# Substitutions in a minibinder against Shimia PqqD

A phenylalanine at the end of a helix was the landmark of this site on coenzyme PQQ synthesis protein D (PqqD) from Shimia. A helical minibinder of 65 residues gathered around it. All structures and effects on binding came from computation, and none was measured.

Target sequence (possibly one domain of the protein): MKNVGYQNASLCWQAARECSVETNSKGAILTERACGTRHYLNATAAIVYLLCDKCHSTEDIAGFIAEQFSLENLPIDDVQGALDQLQAKGLIQRG

Starting binder: SPEEAARGVGARLYRRLFRRASEEPFERLLRGIDRPPGISEERRRAAREVAEAFREIYRRWAASQ

Structure prediction before any mutation:
């Protein structure tokens, strides 16, 4: 079975855990509101997490980053890697 | 440090973005972080704070080079 016709909706990322965010000299600390578990993320990973709000696909996130940092090519593989790791931590999920 | 940050989630992306000649991309990030649609105001505020922290981390690193 393949995912056709709805890739933007089915490929969008959303938070799986609601977290408060605080910053420090190394990046950000995400604290799960339900249980208090802390996740220590570099600033880039925290921004990727915060863009996972139901409206952004991997490509949308990569495009935003490429625009701000003037990258010649979309950083799809690097962004996908960050997303996979956030998903493995249970912080995000597919929409 | 950039080396410590390179071990965690998103390390490849972090290294790629942190290797900049100036802080201009970090300024663009701070101004641009409010534009993606669909993000709640609470998350936008957090994203601004993270973008500010990212710029400060870069500034401190650059000053130490």
């Amino acid at each position: 079975m393949k995912n056709v016709g709805y890739q933007n909706a089915s490929l969008c990322w959303q938070a799986a855990r609601e977290c408060s965010v605080e910053t420090n000299s190394k990046g950000a600390i995400l604290t799960e509101r339900a249980c208090g578990t802390r996740h220590y993320l570099n600033a880039t990973a925290a921004i990727v997490y915060l863009l996972c709000d139901k409206c952004h696909s991997t490509e949308d996130i990569a495009g935003f980053i490429a625009e701000q940092f003037s990258l010649e090519n979309l950083p799809i593989d690097d962004v996908q890697g960050a997303l996979d790791q956030l998903q493995a931590k249970g912080l995000i999920q597919r929409g | 440090s950039p080396e410590e940050a390179a071990r965690g989630v998103g390390a490849r992306l972090y290294r790629r973005l942190f290797r900049r000649a100036s802080e201009e991309p970090f300024e663009r990030l701070l101004r641009g972080i409010d534009r993606p649609p669909g993000i709640s105001e609470e998350r936008r505020r957090a994203a601004r704070e993270v973008a500010e922290a990212f710029r400060e981390i870069y500034r401190r690193w650059a000053a130490s080079q």

Binder helices 2 and 3 met at that phenylalanine, target F69, while helix 4 ran along target A43, I47 and L50. Each step was compared with the parent, the best design up to that point. Substitutions always refer to the binder.

## Step 1: Y14N+E42Y

Y14N+E42Y seemed strongly unfavorable to predicted binding, and the starting design remained the parent. Binder Y14 had rested against target N42 and T44, and binder E42 had formed a salt bridge with target R33. The pair removed both a broad ring and a charge, but the variant could not be placed reliably, so neither loss could be singled out.

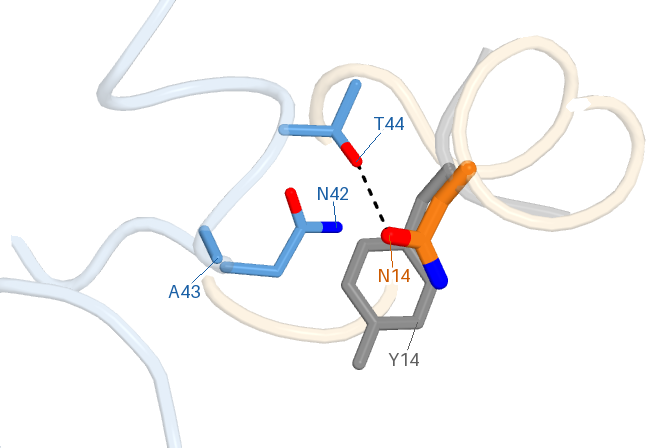
Y14N beside target N42, A43 and T44, with the old side chain gray, the new one orange and target residues blue. Each close-up shows one of several predicted models, with close polar atoms joined by dashes; only those that persist from model to model count as bonds in the text.

## Step 2: R16L+L17I

Incorporating R16L+L17I was predicted to reduce affinity sharply. On helix 2, R16 had lain against target P75 and paired its charge with target D78, whereas leucine only grazed them. Binder I17 still met target I65 and F69, as L17 had. The lost salt bridge was the more visible cause, although isoleucine may also have suited the helix less well.

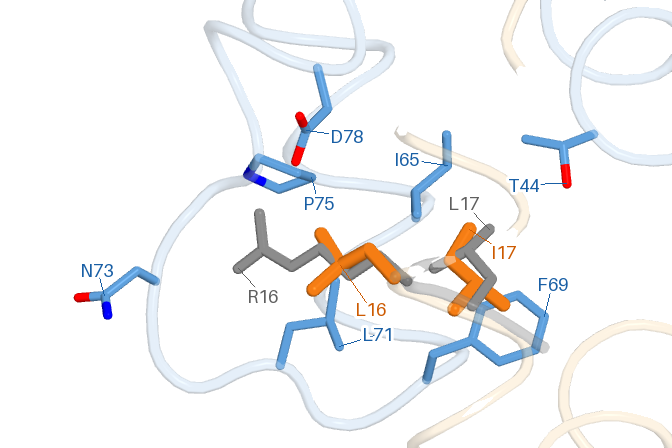
R16L and L17I with target I65, F69, P75 and D78.

## Step 3: A46L

With A46L applied, modelled binding was enhanced, and this design became the parent. The alanine on helix 4 had touched target V21 and L50. Leucine kept both and also reached target T23, probably filling nonpolar space that a methyl group had left open. The gain came even though the salt bridge from binder E42 to target R33 disappeared.

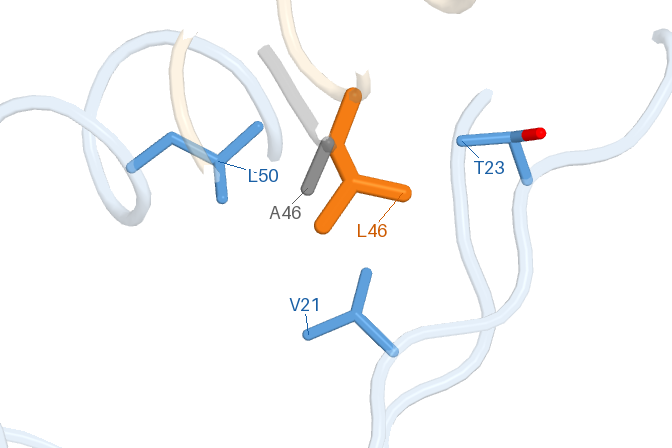
A46L with target V21, T23 and L50.

## Step 4: L29I+E49Q

L29I+E49Q was flagged for a large predicted affinity loss. On helix 3, L29 had nestled among target I47, F64, Q68 and F69. Isoleucine, which branches closer to the backbone, hydrogen-bonded to Q68 through its main chain but no longer reached I47 or F64. Binder Q49 kept the hydrogen bond that E49 had made to target T23, so suspicion fell mainly on position 29.

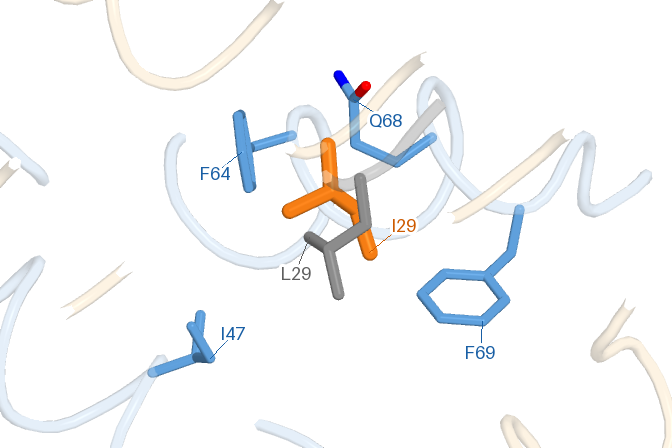
L29I with target I47, F64, Q68 and F69.

## Step 5: E49W

In terms of predicted binding, E49W was a long way behind the parent. Tryptophan gave up the glutamate's hydrogen bond to target T23, spread over T23, G27, A28, N42 and A43, and bonded to the target's N24 backbone. Meanwhile binder A6 and Y14 lost hold of target N42. The bulky ring may have won its contacts by displacing others.

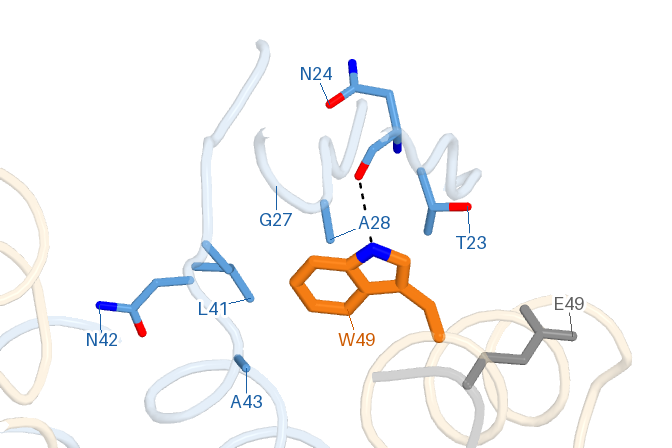
E49W with target T23, N24, G27, A28, N42 and A43.

## Step 6: G10W

G10W appeared highly unfavorable to computed binding. In the loop before helix 2, the backbone of G10 had hydrogen-bonded to target Q85. No trustworthy arrangement emerged for the variant. Glycine allows close approach and unusual backbone angles, and tryptophan probably denied the loop one or both.

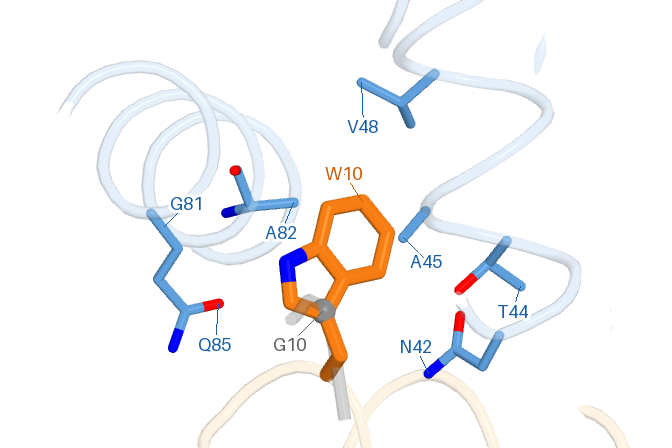
G10W laid onto the parent's pose, near target T44, A45, A82 and Q85.

## Step 7: L29E+R43L

Introducing L29E+R43L was expected to cut affinity severely. Glutamate put a charge where binder L29 had met a largely nonpolar patch. On helix 4, leucine could not replace the hydrogen bonds from R43 to the backbone of target Y49, L50 and C52. Either change could have done the damage, and the modelled complex was too uncertain to say which.

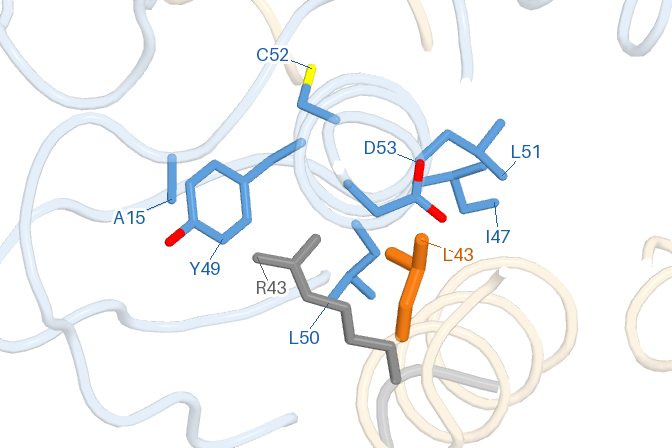
R43L laid onto the parent's pose, near target Y49, L50, C52 and D53.

## Step 8: L29G

With L29G in place, predicted binding was greatly reduced. Glycine merely brushed target E67 and Q68, abandoning the leucine's contacts with I47, F64 and F69. Binder P25 also came away from target F69. This lone substitution suggested that the leucine was an anchor, though glycine may have loosened helix 3 as well.

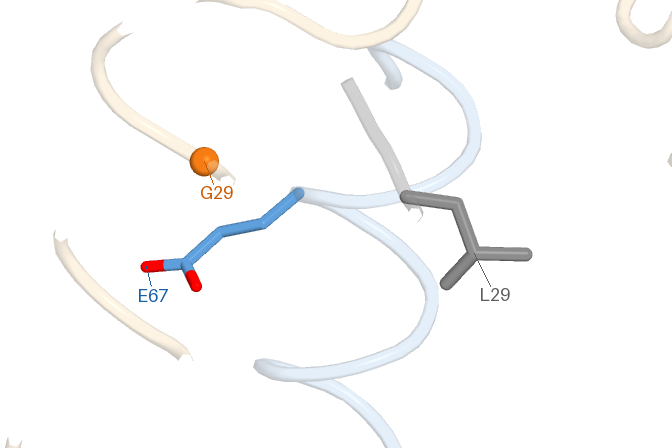
L29G near target E67, with the old binder laid onto the new pose.

## Step 9: A47L+F54W

A47L+F54W registered as essentially neutral for predicted affinity, so the parent was kept. On helix 4, L47 settled against target I47 and L50, which alanine had hardly reached. Binder W54 retained the phenylalanine's contacts with target A43 and T44 and added I47 and F69. Losses elsewhere, including binder R20 against target F69, may have offset the extra packing.

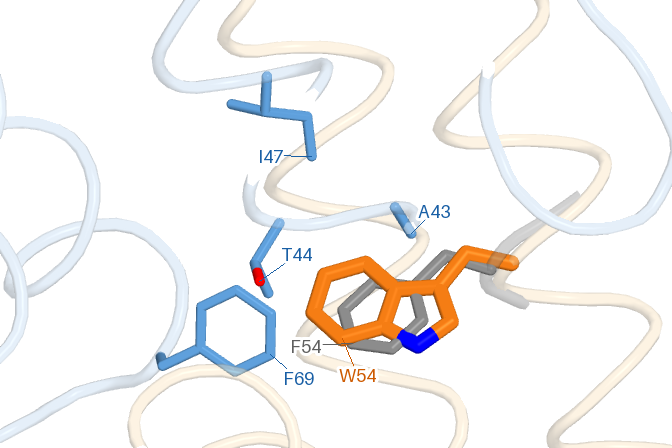
F54W with target A43, T44, I47 and F69.

## Step 10: P25M+R43L

For modelled binding, P25M+R43L was a clear setback. Methionine on helix 3 touched target F69, as proline had. Binder L43 stayed against target L50 but lost D53 and the arginine's hydrogen bonds to the target backbone. Those missing bonds were the likelier cause, though the substitutions were not separated.

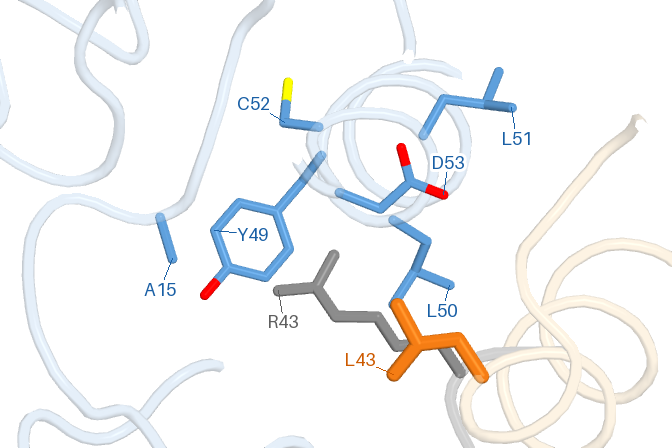
R43L with target Y49, L50, C52 and D53.

## Step 11: F54W

F54W alone seemed inconsequential for predicted binding and was not carried forward. The larger ring again extended from target A43 and T44 to I47 and F69, while binder R20 and F26 lost contact with F69. Tryptophan apparently traded one set of contacts for another. Comparison with step 9 implied that A47L had also made little difference.

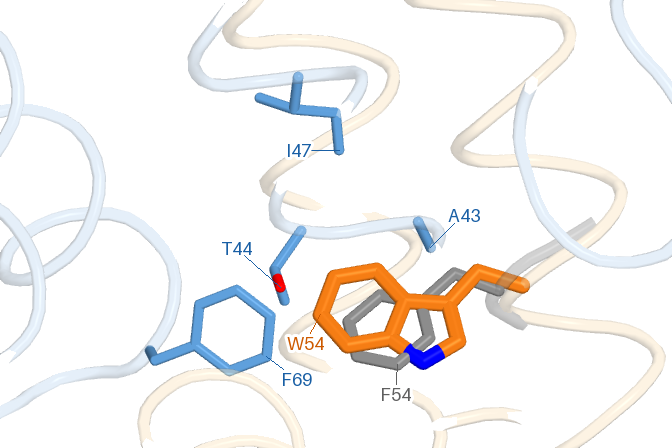
F54W with target A43, T44, I47 and F69.

## Step 12: R43S

Incorporating R43S lowered predicted affinity steeply. Serine scarcely reached target L50 and made none of the arginine's hydrogen bonds to the backbone of target Y49, L50 and C52. Carbonyls at a helix end suit a long, positively charged donor. That would explain why neither short, polar serine nor nonpolar leucine had stood in for it.

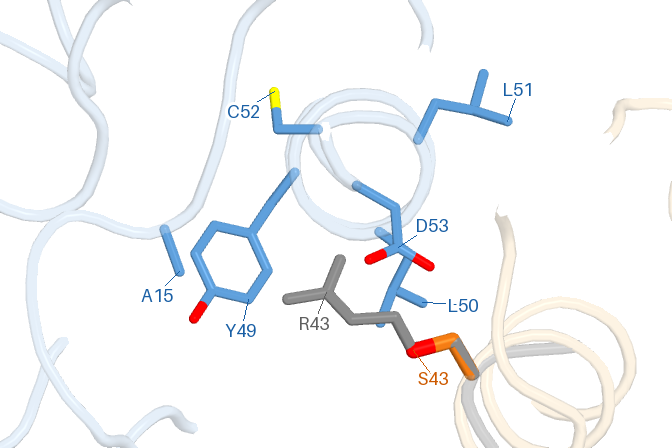
R43S with target Y49, L50, C52 and D53.

## Step 13: Y14E+L29I

With Y14E+L29I applied, binding was predicted to be much weaker. The variant found no dependable position on the target. It had lost the binder's ring against target N42 and T44 and reshaped the side chain facing target F64 and F69. Both positions had figured in earlier losses, so the blame could not be divided.

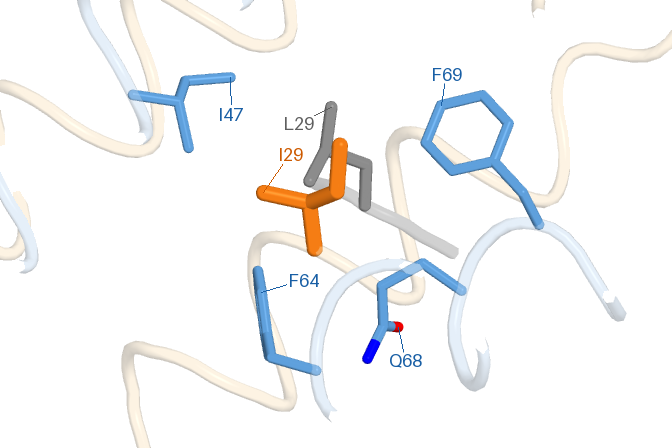
L29I laid onto the parent's pose, near target I47, F64, Q68 and F69.

## Step 14: Y14F+P36L

Y14F+P36L was flagged for a predicted affinity gain and became the parent, with A46L retained. Binder F14 kept the ring against target T44 but let go of N42. In the loop after helix 3, L36 touched target F64 without the proline's contact to L51. Binder R16 and R20 gained hydrogen bonds to the backbone of target N73 and S70, respectively. The substituted residues' own contacts did not explain the gain, and neither could be credited alone.

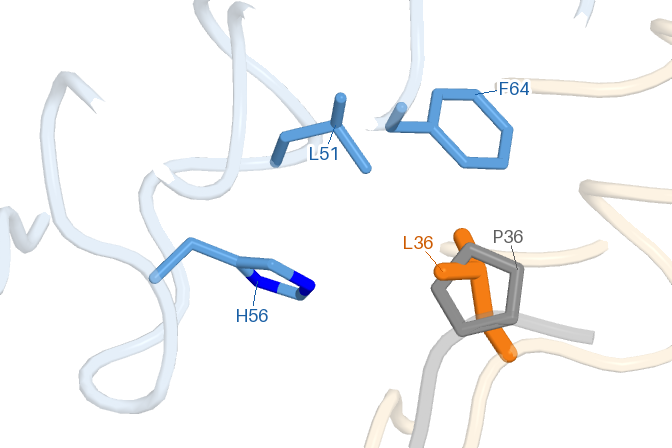
P36L with target L51, H56 and F64.

## Step 15: L17F+R28K

In terms of computed binding, L17F+R28K fell far below the parent. Binder F17 kept target F69 but exchanged I65 for T44. On helix 3, K28 still touched target Q68 and bonded to S70, but lacked the arginine's hydrogen bond to the Q68 backbone. Binder R16 also lost target N73 and P75, hinting that helix 2 had shifted. Either substitution could have been responsible.

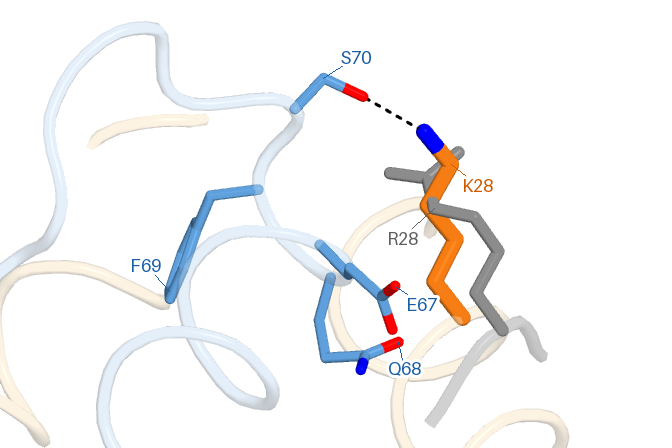
R28K with target E67, Q68, F69 and S70.

## Step 16: L36F+I39Y

L36F+I39Y looked plainly unfavorable to predicted binding. Binder F36 reached target L51 and H56 as well as F64. Where I39 had only skimmed target L50 and D53, tyrosine lay against D53 and bonded to the backbone of L50 and L51. However, binder R43 lost its bond to target Y49, and binder V50 left target T23 and G27. The enlarged loop may have unseated helix 4.

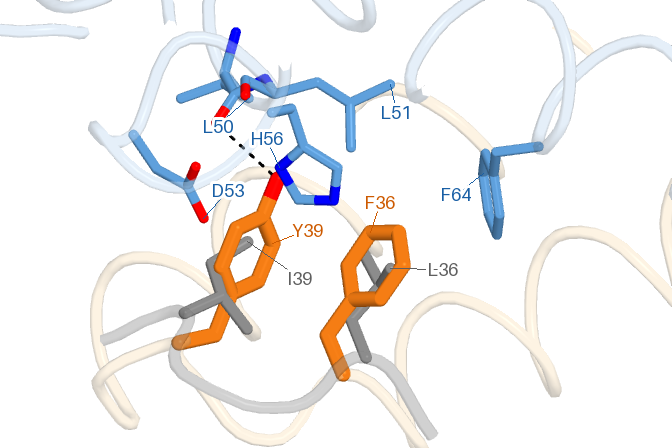
L36F and I39Y with target L50, L51, D53, H56 and F64.

## Step 17: A53Y+F54I

Adding A53Y+F54I was expected to reduce affinity heavily. On helix 4, Y53 extended the alanine's contact with target S25 to T23 and N24, while I54 kept target A43 but lost T44. Binder R16 and R20 also lost their bonds to target N73 and S70. Crowding at position 53 and the missing ring at 54 were both plausible causes.

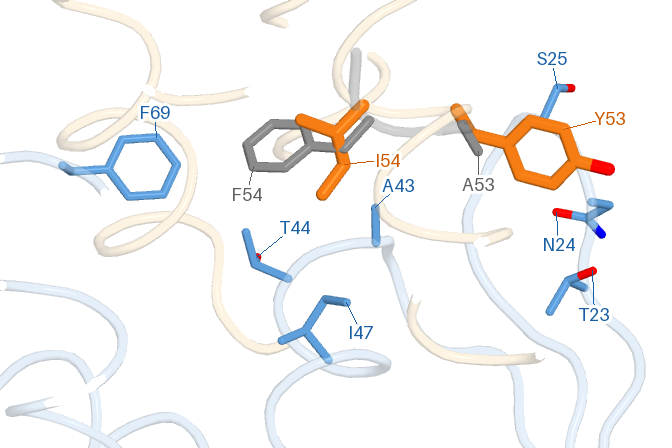
A53Y and F54I with target T23, N24, S25, A43 and T44.

## Final design

The best design was the parent from step 14, carrying Y14F+P36L+A46L. It was predicted to bind far better than the starting design, with a confidently modelled interface.

Final binder: SPEEAARGVGARLFRRLFRRASEEPFERLLRGIDRLPGISEERRRLAREVAEAFREIYRRWAASQ

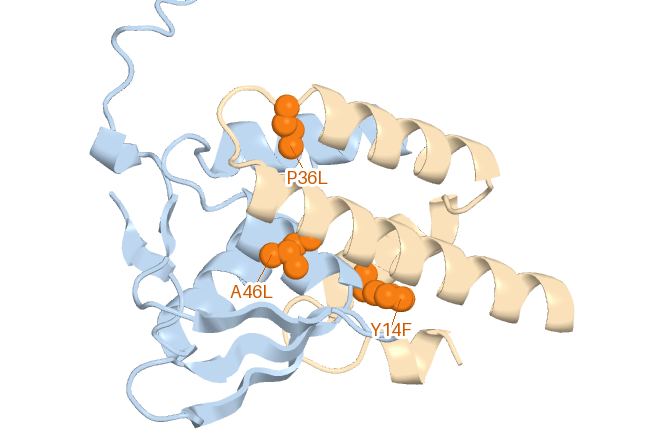
The final complex, with the target pale blue, the binder pale orange and side chains that differ from the start as orange spheres.

## What the predictions favored

The predictions favored nonpolar packing around target F64, I65 and F69, supplied by binder L17, P25, F26, L29 and L36. Leucine at 29 stood out, since every variant replacing it fared far worse. Leucine at binder position 46, against target V21 and L50, was the only gain traced to a single substitution. Designs with an aromatic ring at binder positions 14 and 54, beside target T44, did best.

At the polar edges, the predictions favored arginine at binder position 43 for the backbone of target Y49, L50 and C52. Paired substitutions gave weaker support for binder R16 at target D78 and binder R28 at target Q68. Glycine at binder position 10 and glutamate at 49 suited target Q85 and T23, respectively.

The changes to avoid were tryptophan at 10 or 49, stripping the side chain from 29 and removing the arginine at 43. Added bulk was no general remedy: larger residues at 47 and 54 brought no predicted gain, and aromatics at 36 and 39 together did harm despite making new contacts.